# Side-chain swaps in a nanobody against a Y3-like domain

A tryptophan on a helix marks this site on the glycan binding protein Y3-like domain-containing protein from leotiomyceta. The site also takes in a strand and neighbouring loops. Structures and binding outcomes were all predicted, and none was measured.

Target sequence: MKTTTILATLAVVLGASIDGVTATCFRSGDIFQDKGNARWHVERACKGYDNQQGFFQGTFAAGESKYTCVQGSTTQKYDITVRNENTNAAIDLNDDDCVLRLHNEINGCDHGGDSTVSGWRFIVDPNNGIC

Starting nanobody: QVQLQESGGGLVQPGGSLRLSCAASGSISGDPMMGWYRQAPGKQREPVAISFTEDYTDYAEPVKGRFTISRDNAQNKVYLQMNSLKPEDTAVYYCWLQSYINGKNSWGQGTQVTVSS

Co-folded model of the target and the binder:
Amino acid sequence: MKTTTILATLAVVLGASIDGVTATCFRSGDIFQDKGNARWHVERACKGYDNQQGFFQGTFAAGESKYTCVQGSTTQKYDITVRNENTNAAIDLNDDDCVLRLHNEINGCDHGGDSTVSGWRFIVDPNNGIC
Amino acid sequence: QVQLQESGGGLVQPGGSLRLSCAASGSISGDPMMGWYRQAPGKQREPVAISFTEDYTDYAEPVKGRFTISRDNAQNKVYLQMNSLKPEDTAVYYCWLQSYINGKNSWGQGTQVTVSS
């Protein structure tokens, strides 16, 4: 364990990053009823729709966290959070990066995920109930 | 602000049908999610039917096969056709709209549906 896997174990076990990308899946709770639907809502929140700015588009102040709740079905909601982890600078969030990173919490994690990558925190959490 | 106005509620016998209508007006941008929630006495408000797009909908299990949601995006209207009504369908039905953009909910004032012999 200790000698054979110092770096490789980190990359395999928890997505502790060999490449600087961390993906941490929730181990319990609701499972996504429809990952396609969750991805579709993420795209609109990151890129906007019909000339409306998306909720996560643009500049996050230093340490700013933005949260939204989307009713994903009649029984499941998505709790979605993005945080600028840099406490010293406001940073623009690129739309395509927003989509990619939130999609990873869906595609890679049946119960949703909470990952930190390149100074950003991305959470998609499917939960039973309503917004 | 978005304003939602329901119509079509009323008293109906078990096995009967009603059609609810909702008109959305005001500062509507894009093509938001629209749908229907209901609240029975002593219960929390619950989703009944959601229209994500004209072709993508979801229904609460107790109403599947009996209720049909439809929408007219050009007029920002949503409808709920309720067939084979049961006493347990008695509730105030609320038109609902959620922005894809910010997740903000808008609610109508509600329309009473009473299913009783």

Numbering is sequential along each chain. Every swap was made in the binder, on the best design so far, called the parent sequence.

## 1. F52I+Q98T

Binder Phe52 (CDR2) lay against target Gly72, while Gln98 (CDR3) hydrogen-bonded to the backbone of target Cys69 and Gln71. Predicted affinity after the swaps stood far below the parent's. No reliable complex emerged. Threonine was probably too short to reach the strand, although losing the aromatic ring may also have mattered.

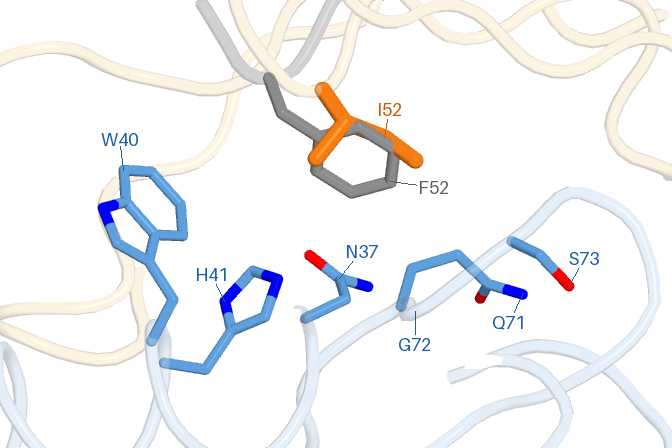
F52I near target Trp40, Gln71 and Gly72, with the old side chain gray, the new one orange and target residues blue. Throughout, dashed lines are the polar contacts of just the one model drawn; the description keeps to bonds found in a majority of the models.

## 2. I50L+D58A

In CDR2, Ile50 and Asp58 both contacted target Ser73 and Thr74, with Asp58 hydrogen-bonding to Thr74. Here the swaps kept modelled binding about steady, and the parent was retained. Leucine additionally reached target Gln71, whereas alanine only grazed Thr74. The aspartate's bonds were either dispensable or offset by other contacts.

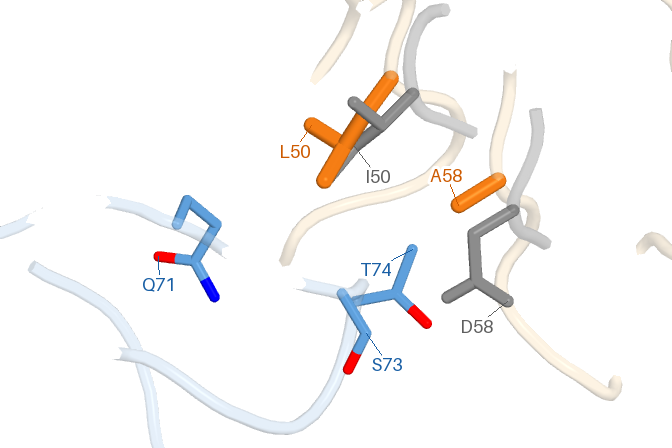
I50L+D58A beside target Gln71, Ser73 and Thr74.

## 3. T53S+D58E

Binder Thr53 (CDR2) rested on target Trp40, and Asp58 bonded to target Thr74. This candidate was expected to bind less tightly and was dropped. Serine still touched Trp40, but glutamate kept only the bond to the Thr74 backbone. A longer acid may have fitted this loop poorly.

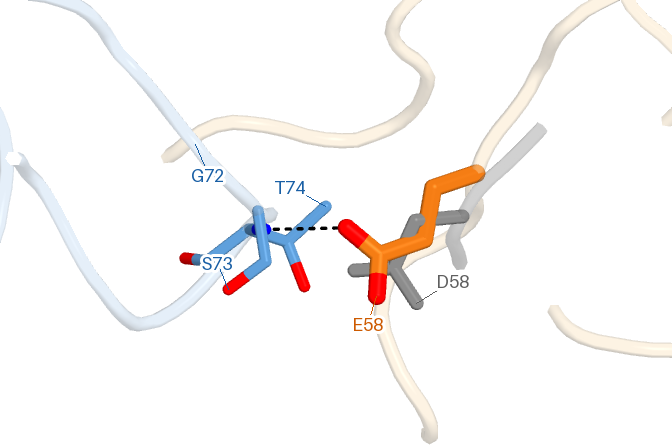
D58E beside target Gly72, Ser73 and Thr74.

## 4. G30R+D58R

The backbone of binder Gly30 (CDR1) bonded to target Asp50, while Asp58 held target Thr74. Computed affinity stood below the parent's. Arg30 and Arg58 formed salt bridges with target Asp50 and Asp34, respectively, but the Thr74 bonds vanished, as did the backbone bond from binder Ile101 to target Phe55. Exposed charge pairs apparently could not repay those losses.

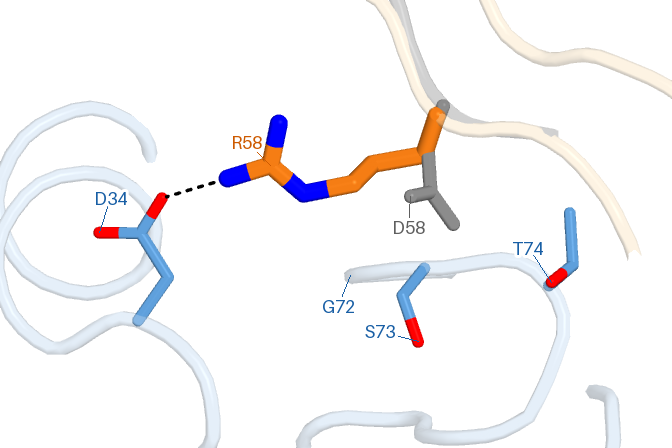
D58R with target Asp34, Ser73 and Thr74.

## 5. D31S+I101Y

Binder Asp31 (CDR1) touched target Tyr49. Ile101 (CDR3) lay along target Gly48, Tyr49, Gln52 and Gly54 and bonded backbone to backbone with Phe55. Here the swaps raised predicted binding, and both were carried forward. Ser31 hydrogen-bonded to target Arg44 and Asp50, while Tyr101 contacted target Gln53. Removing a negative charge near Asp50 plausibly helped, though neither swap was tested alone.

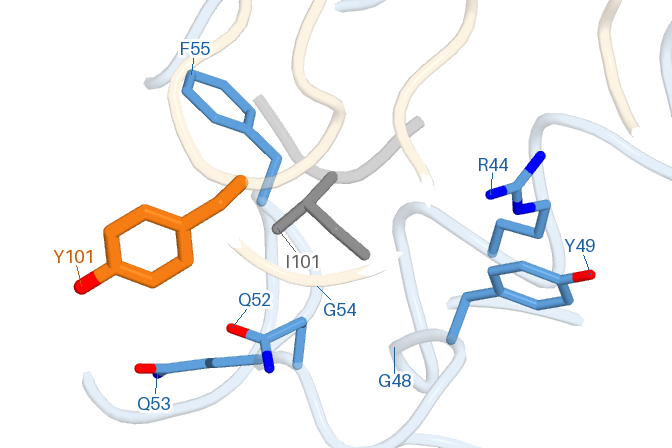
I101Y among target Tyr49, Gln52, Gln53 and Phe55.

## 6. I50T+Y59R

Binder Ile50 covered target Gln71, Ser73 and Thr74, and Tyr59 (CDR2) scarcely reached Thr74. The candidate was predicted to bind far less tightly. It gave no dependable pose, so new contacts could not be assigned. A smaller, more polar residue at position 50 may have weakened the packing.

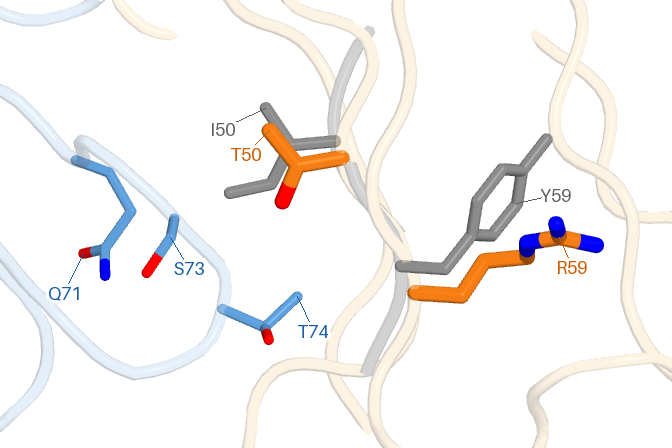
I50T+Y59R near target Gln71, Ser73 and Thr74.

## 7. S29A+G30K

In CDR1, Ser29 contacted target Gln52, while Gly30 brushed target Asp50 and Gln52. Modelled affinity fell below the parent's. Alanine made no lasting contact, lysine hardly met Asp50, and binder Ser31 lost its bond to that residue. This turn may depend on glycine's flexibility.

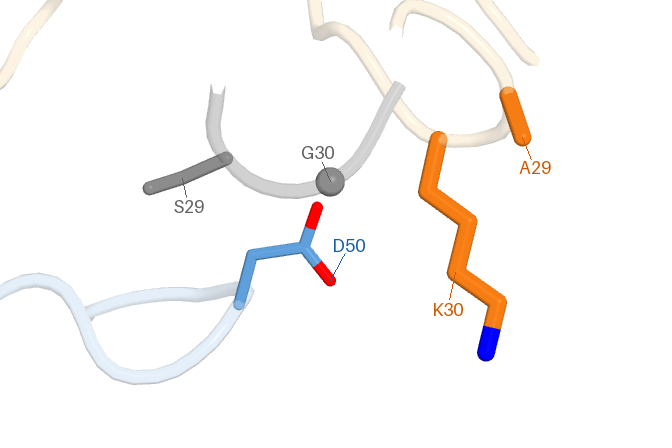
G30K+S29A near target Asp50, with the old binder overlaid on the new pose.

## 8. S29D+Y101L

Binder Ser29 touched target Gln52, and Tyr101 touched target Gln53. Here computed binding held roughly steady, leaving the parent in place. Aspartate only skimmed target Tyr49 and Gln52, while leucine preserved the Gln53 contact. This suggested that another large, uncharged side chain could stand in for the ring.

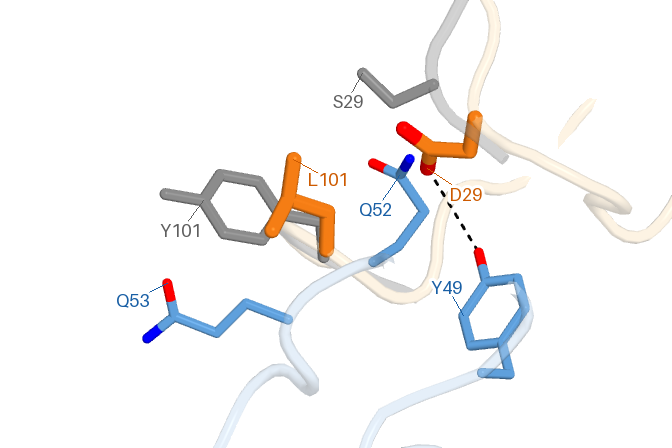
Y101L+S29D beside target Tyr49, Gln52 and Gln53.

## 9. T53V+N105Q

Binder Thr53 sat on target Trp40, and Asn105 (CDR3) was just within reach of target Cys131. This candidate was expected to bind more tightly and became the parent sequence. Valine kept the Trp40 contact, and the longer glutamine hydrogen-bonded to the Cys131 backbone. Exchanging a hydroxyl for a methyl probably suited the indole ring, but either swap could explain the gain.

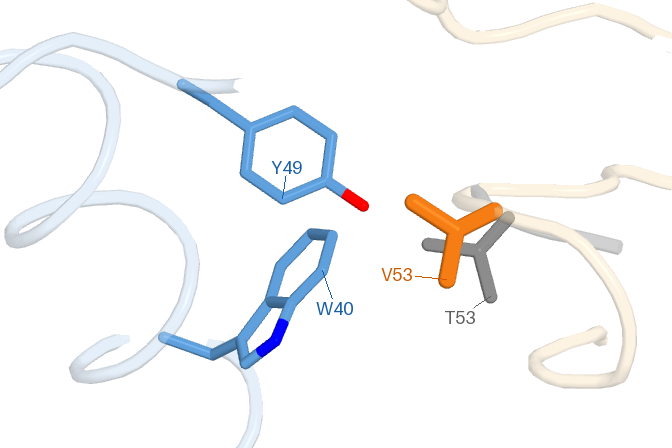
T53V with target Trp40 and Tyr49.

## 10. S31D+Y101R

Binder Ser31 bonded to target Asp50, and Tyr101 lay against target Gln52 and Gln53. Predicted affinity stood far below the parent's. Asp31 returned to target Tyr49 and lost the Asp50 bond, while Arg101 bonded to the backbones of target Gln53 and Phe55. Repulsion was a possible cause, since the acid lay near target Asp50 and the arginine near target Arg44.

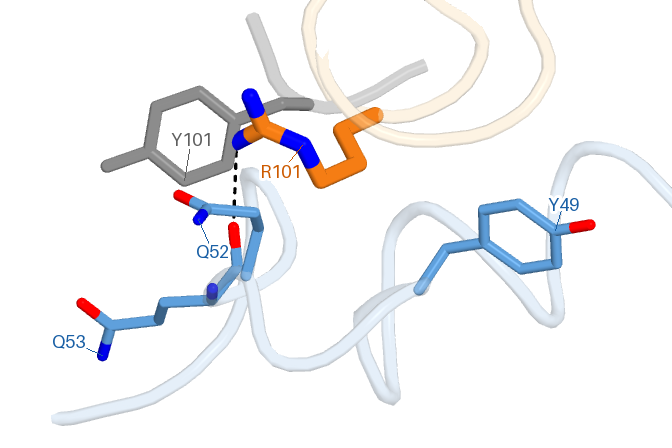
Y101R near target Tyr49, Gln52 and Gln53, with the old binder overlaid on the new pose.

## 11. S99Y+Y100H

In CDR3, Ser99 grazed target Gln52, while Tyr100 contacted target Trp40, His41 and Arg44 and hydrogen-bonded to His41. Here the swaps raised modelled binding, and both were kept. Tyr99 found no stable partner. His100 nestled against target Trp40, Arg44 and Tyr49, and binder Gln98 regained a backbone bond to target Gln71. The smaller ring may have seated the loop better, though Tyr99 could have acted indirectly.

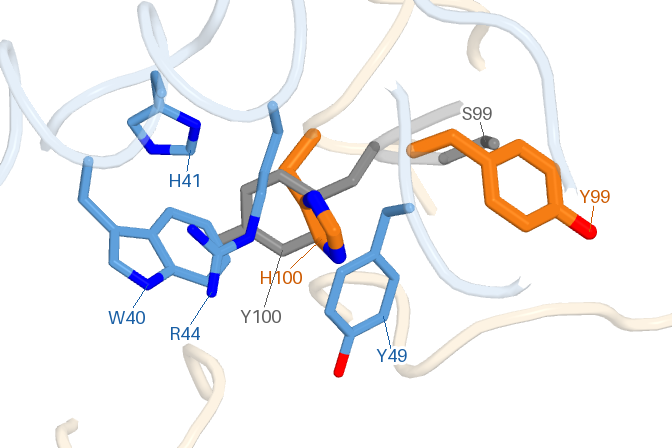
Y100H+S99Y near target Trp40, His41, Arg44 and Tyr49, with the old binder overlaid on the new pose.

## 12. S29Q+I50N

Binder Ser29 met target Gln52, and Ile50 met target Thr74. The candidate was computed to bind far less tightly, and no trustworthy pose was found. As with threonine earlier, a polar residue at position 50 was the likelier cause.

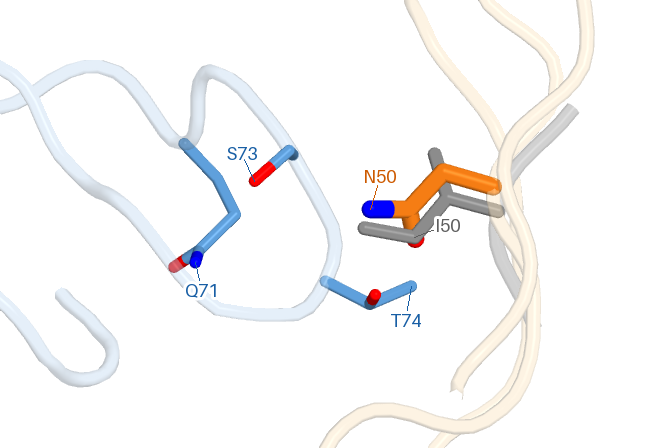
I50N near target Gln71, Ser73 and Thr74.

## 13. S29L+I50Y

Binder Ser29 and Ile50 again began against target Gln52 and Thr74, respectively. Expected affinity stood far below the parent's. Leucine merely brushed target Asp50. Tyrosine spread over target Gln71, Ser73 and Thr74, but binder Tyr37 lost target Ile130 and Gln98 lost target Val70. The bulky ring may have displaced neighbouring contacts.

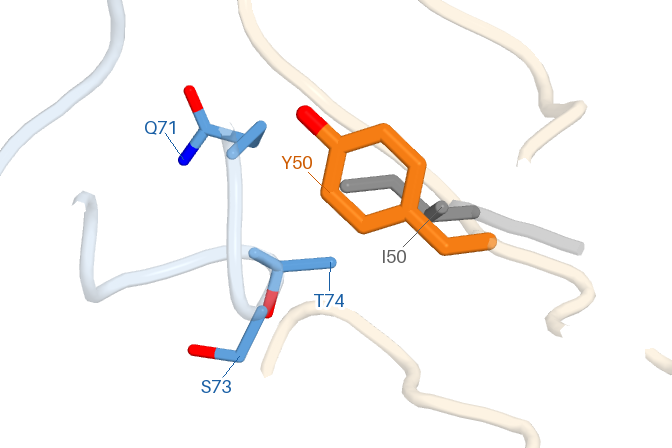
I50Y against target Gln71, Ser73 and Thr74.

## 14. Y56N+N102T

Binder Tyr56 (CDR2) had no persistent contact. Asn102 (CDR3) touched target Phe55 and bonded through its backbone to target Thr68. Here predicted binding stayed about level, and the parent was kept. Asn56 remained unengaged, and Thr102 gave up Phe55 but retained the Thr68 bond, which presumably needed no particular side chain.

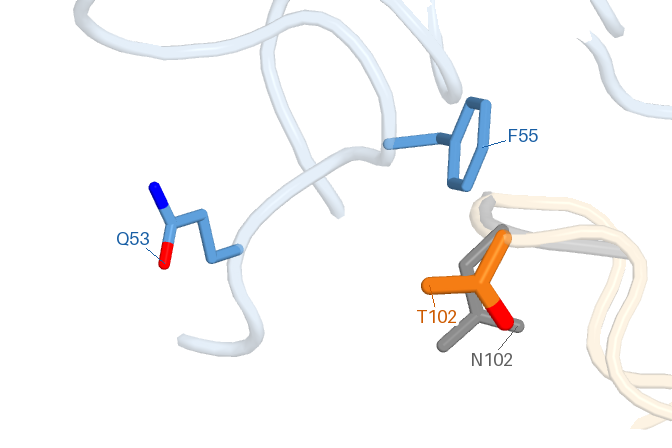
N102T near target Gln53 and Phe55.

## 15. D58Q+Y101S

Binder Asp58 bonded to both the side chain and backbone of target Thr74. Tyr101 lay against target Arg44, Tyr49 and Gln52 and bonded to the Phe55 backbone. This candidate was predicted to bind less tightly and was dropped. Gln58 kept only the backbone bond, and binder Tyr59 lost its own bond to Thr74. Ser101 bonded to target Gln52 and Phe55, which probably did not replace the ring's packing.

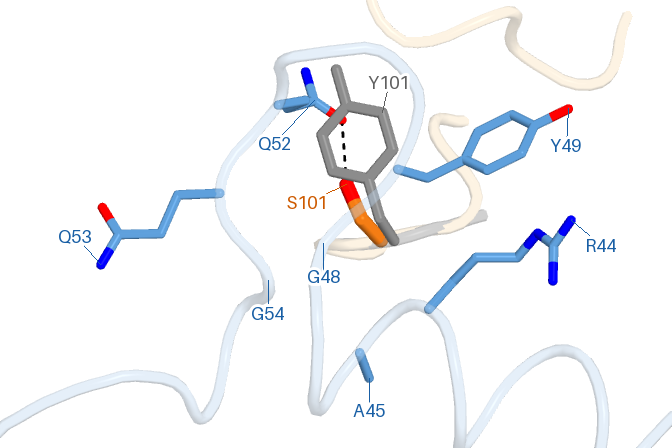
Y101S among target Arg44, Tyr49 and Gln52.

## What the predictions favor

The best design was candidate 11, carrying D31S+T53V+S99Y+Y100H+I101Y+N105Q. Its interface was confidently modelled, and its predicted binding was far stronger than the starting nanobody's.

Final sequence: QVQLQESGGGLVQPGGSLRLSCAASGSISGSPMMGWYRQAPGKQREPVAISFVEDYTDYAEPVKGRFTISRDNAQNKVYLQMNSLKPEDTAVYYCWLQYHYNGKQSWGQGTQVTVSS

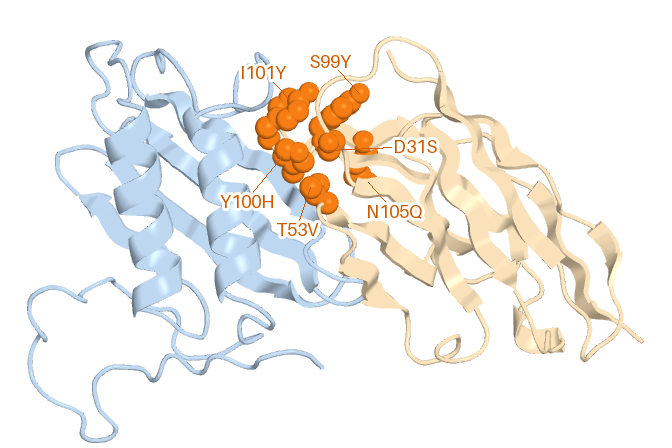
The final complex, with the target pale blue, the binder pale orange and side chains differing from the start as orange spheres.

Because swaps came in pairs, single-position preferences remain inferences. On the target's helix side, the predictions favored valine at binder position 53 against Trp40, a compact ring at 100 against Trp40, Arg44 and Tyr49, and a large uncharged residue at 101. Along the target's strand and following loop, they favored keeping binder Gln98 for backbone bonds, Phe52 over target Gly72, and isoleucine or leucine at 50 and a short side chain at 58 beside target Thr74. Near target Asp50, they favored small, neutral residues at binder positions 30 and 31.

The changes to avoid were polar or aromatic residues at binder position 50, longer side chains at 58, positive charges at 30, and an acid at 31 combined with arginine at 101.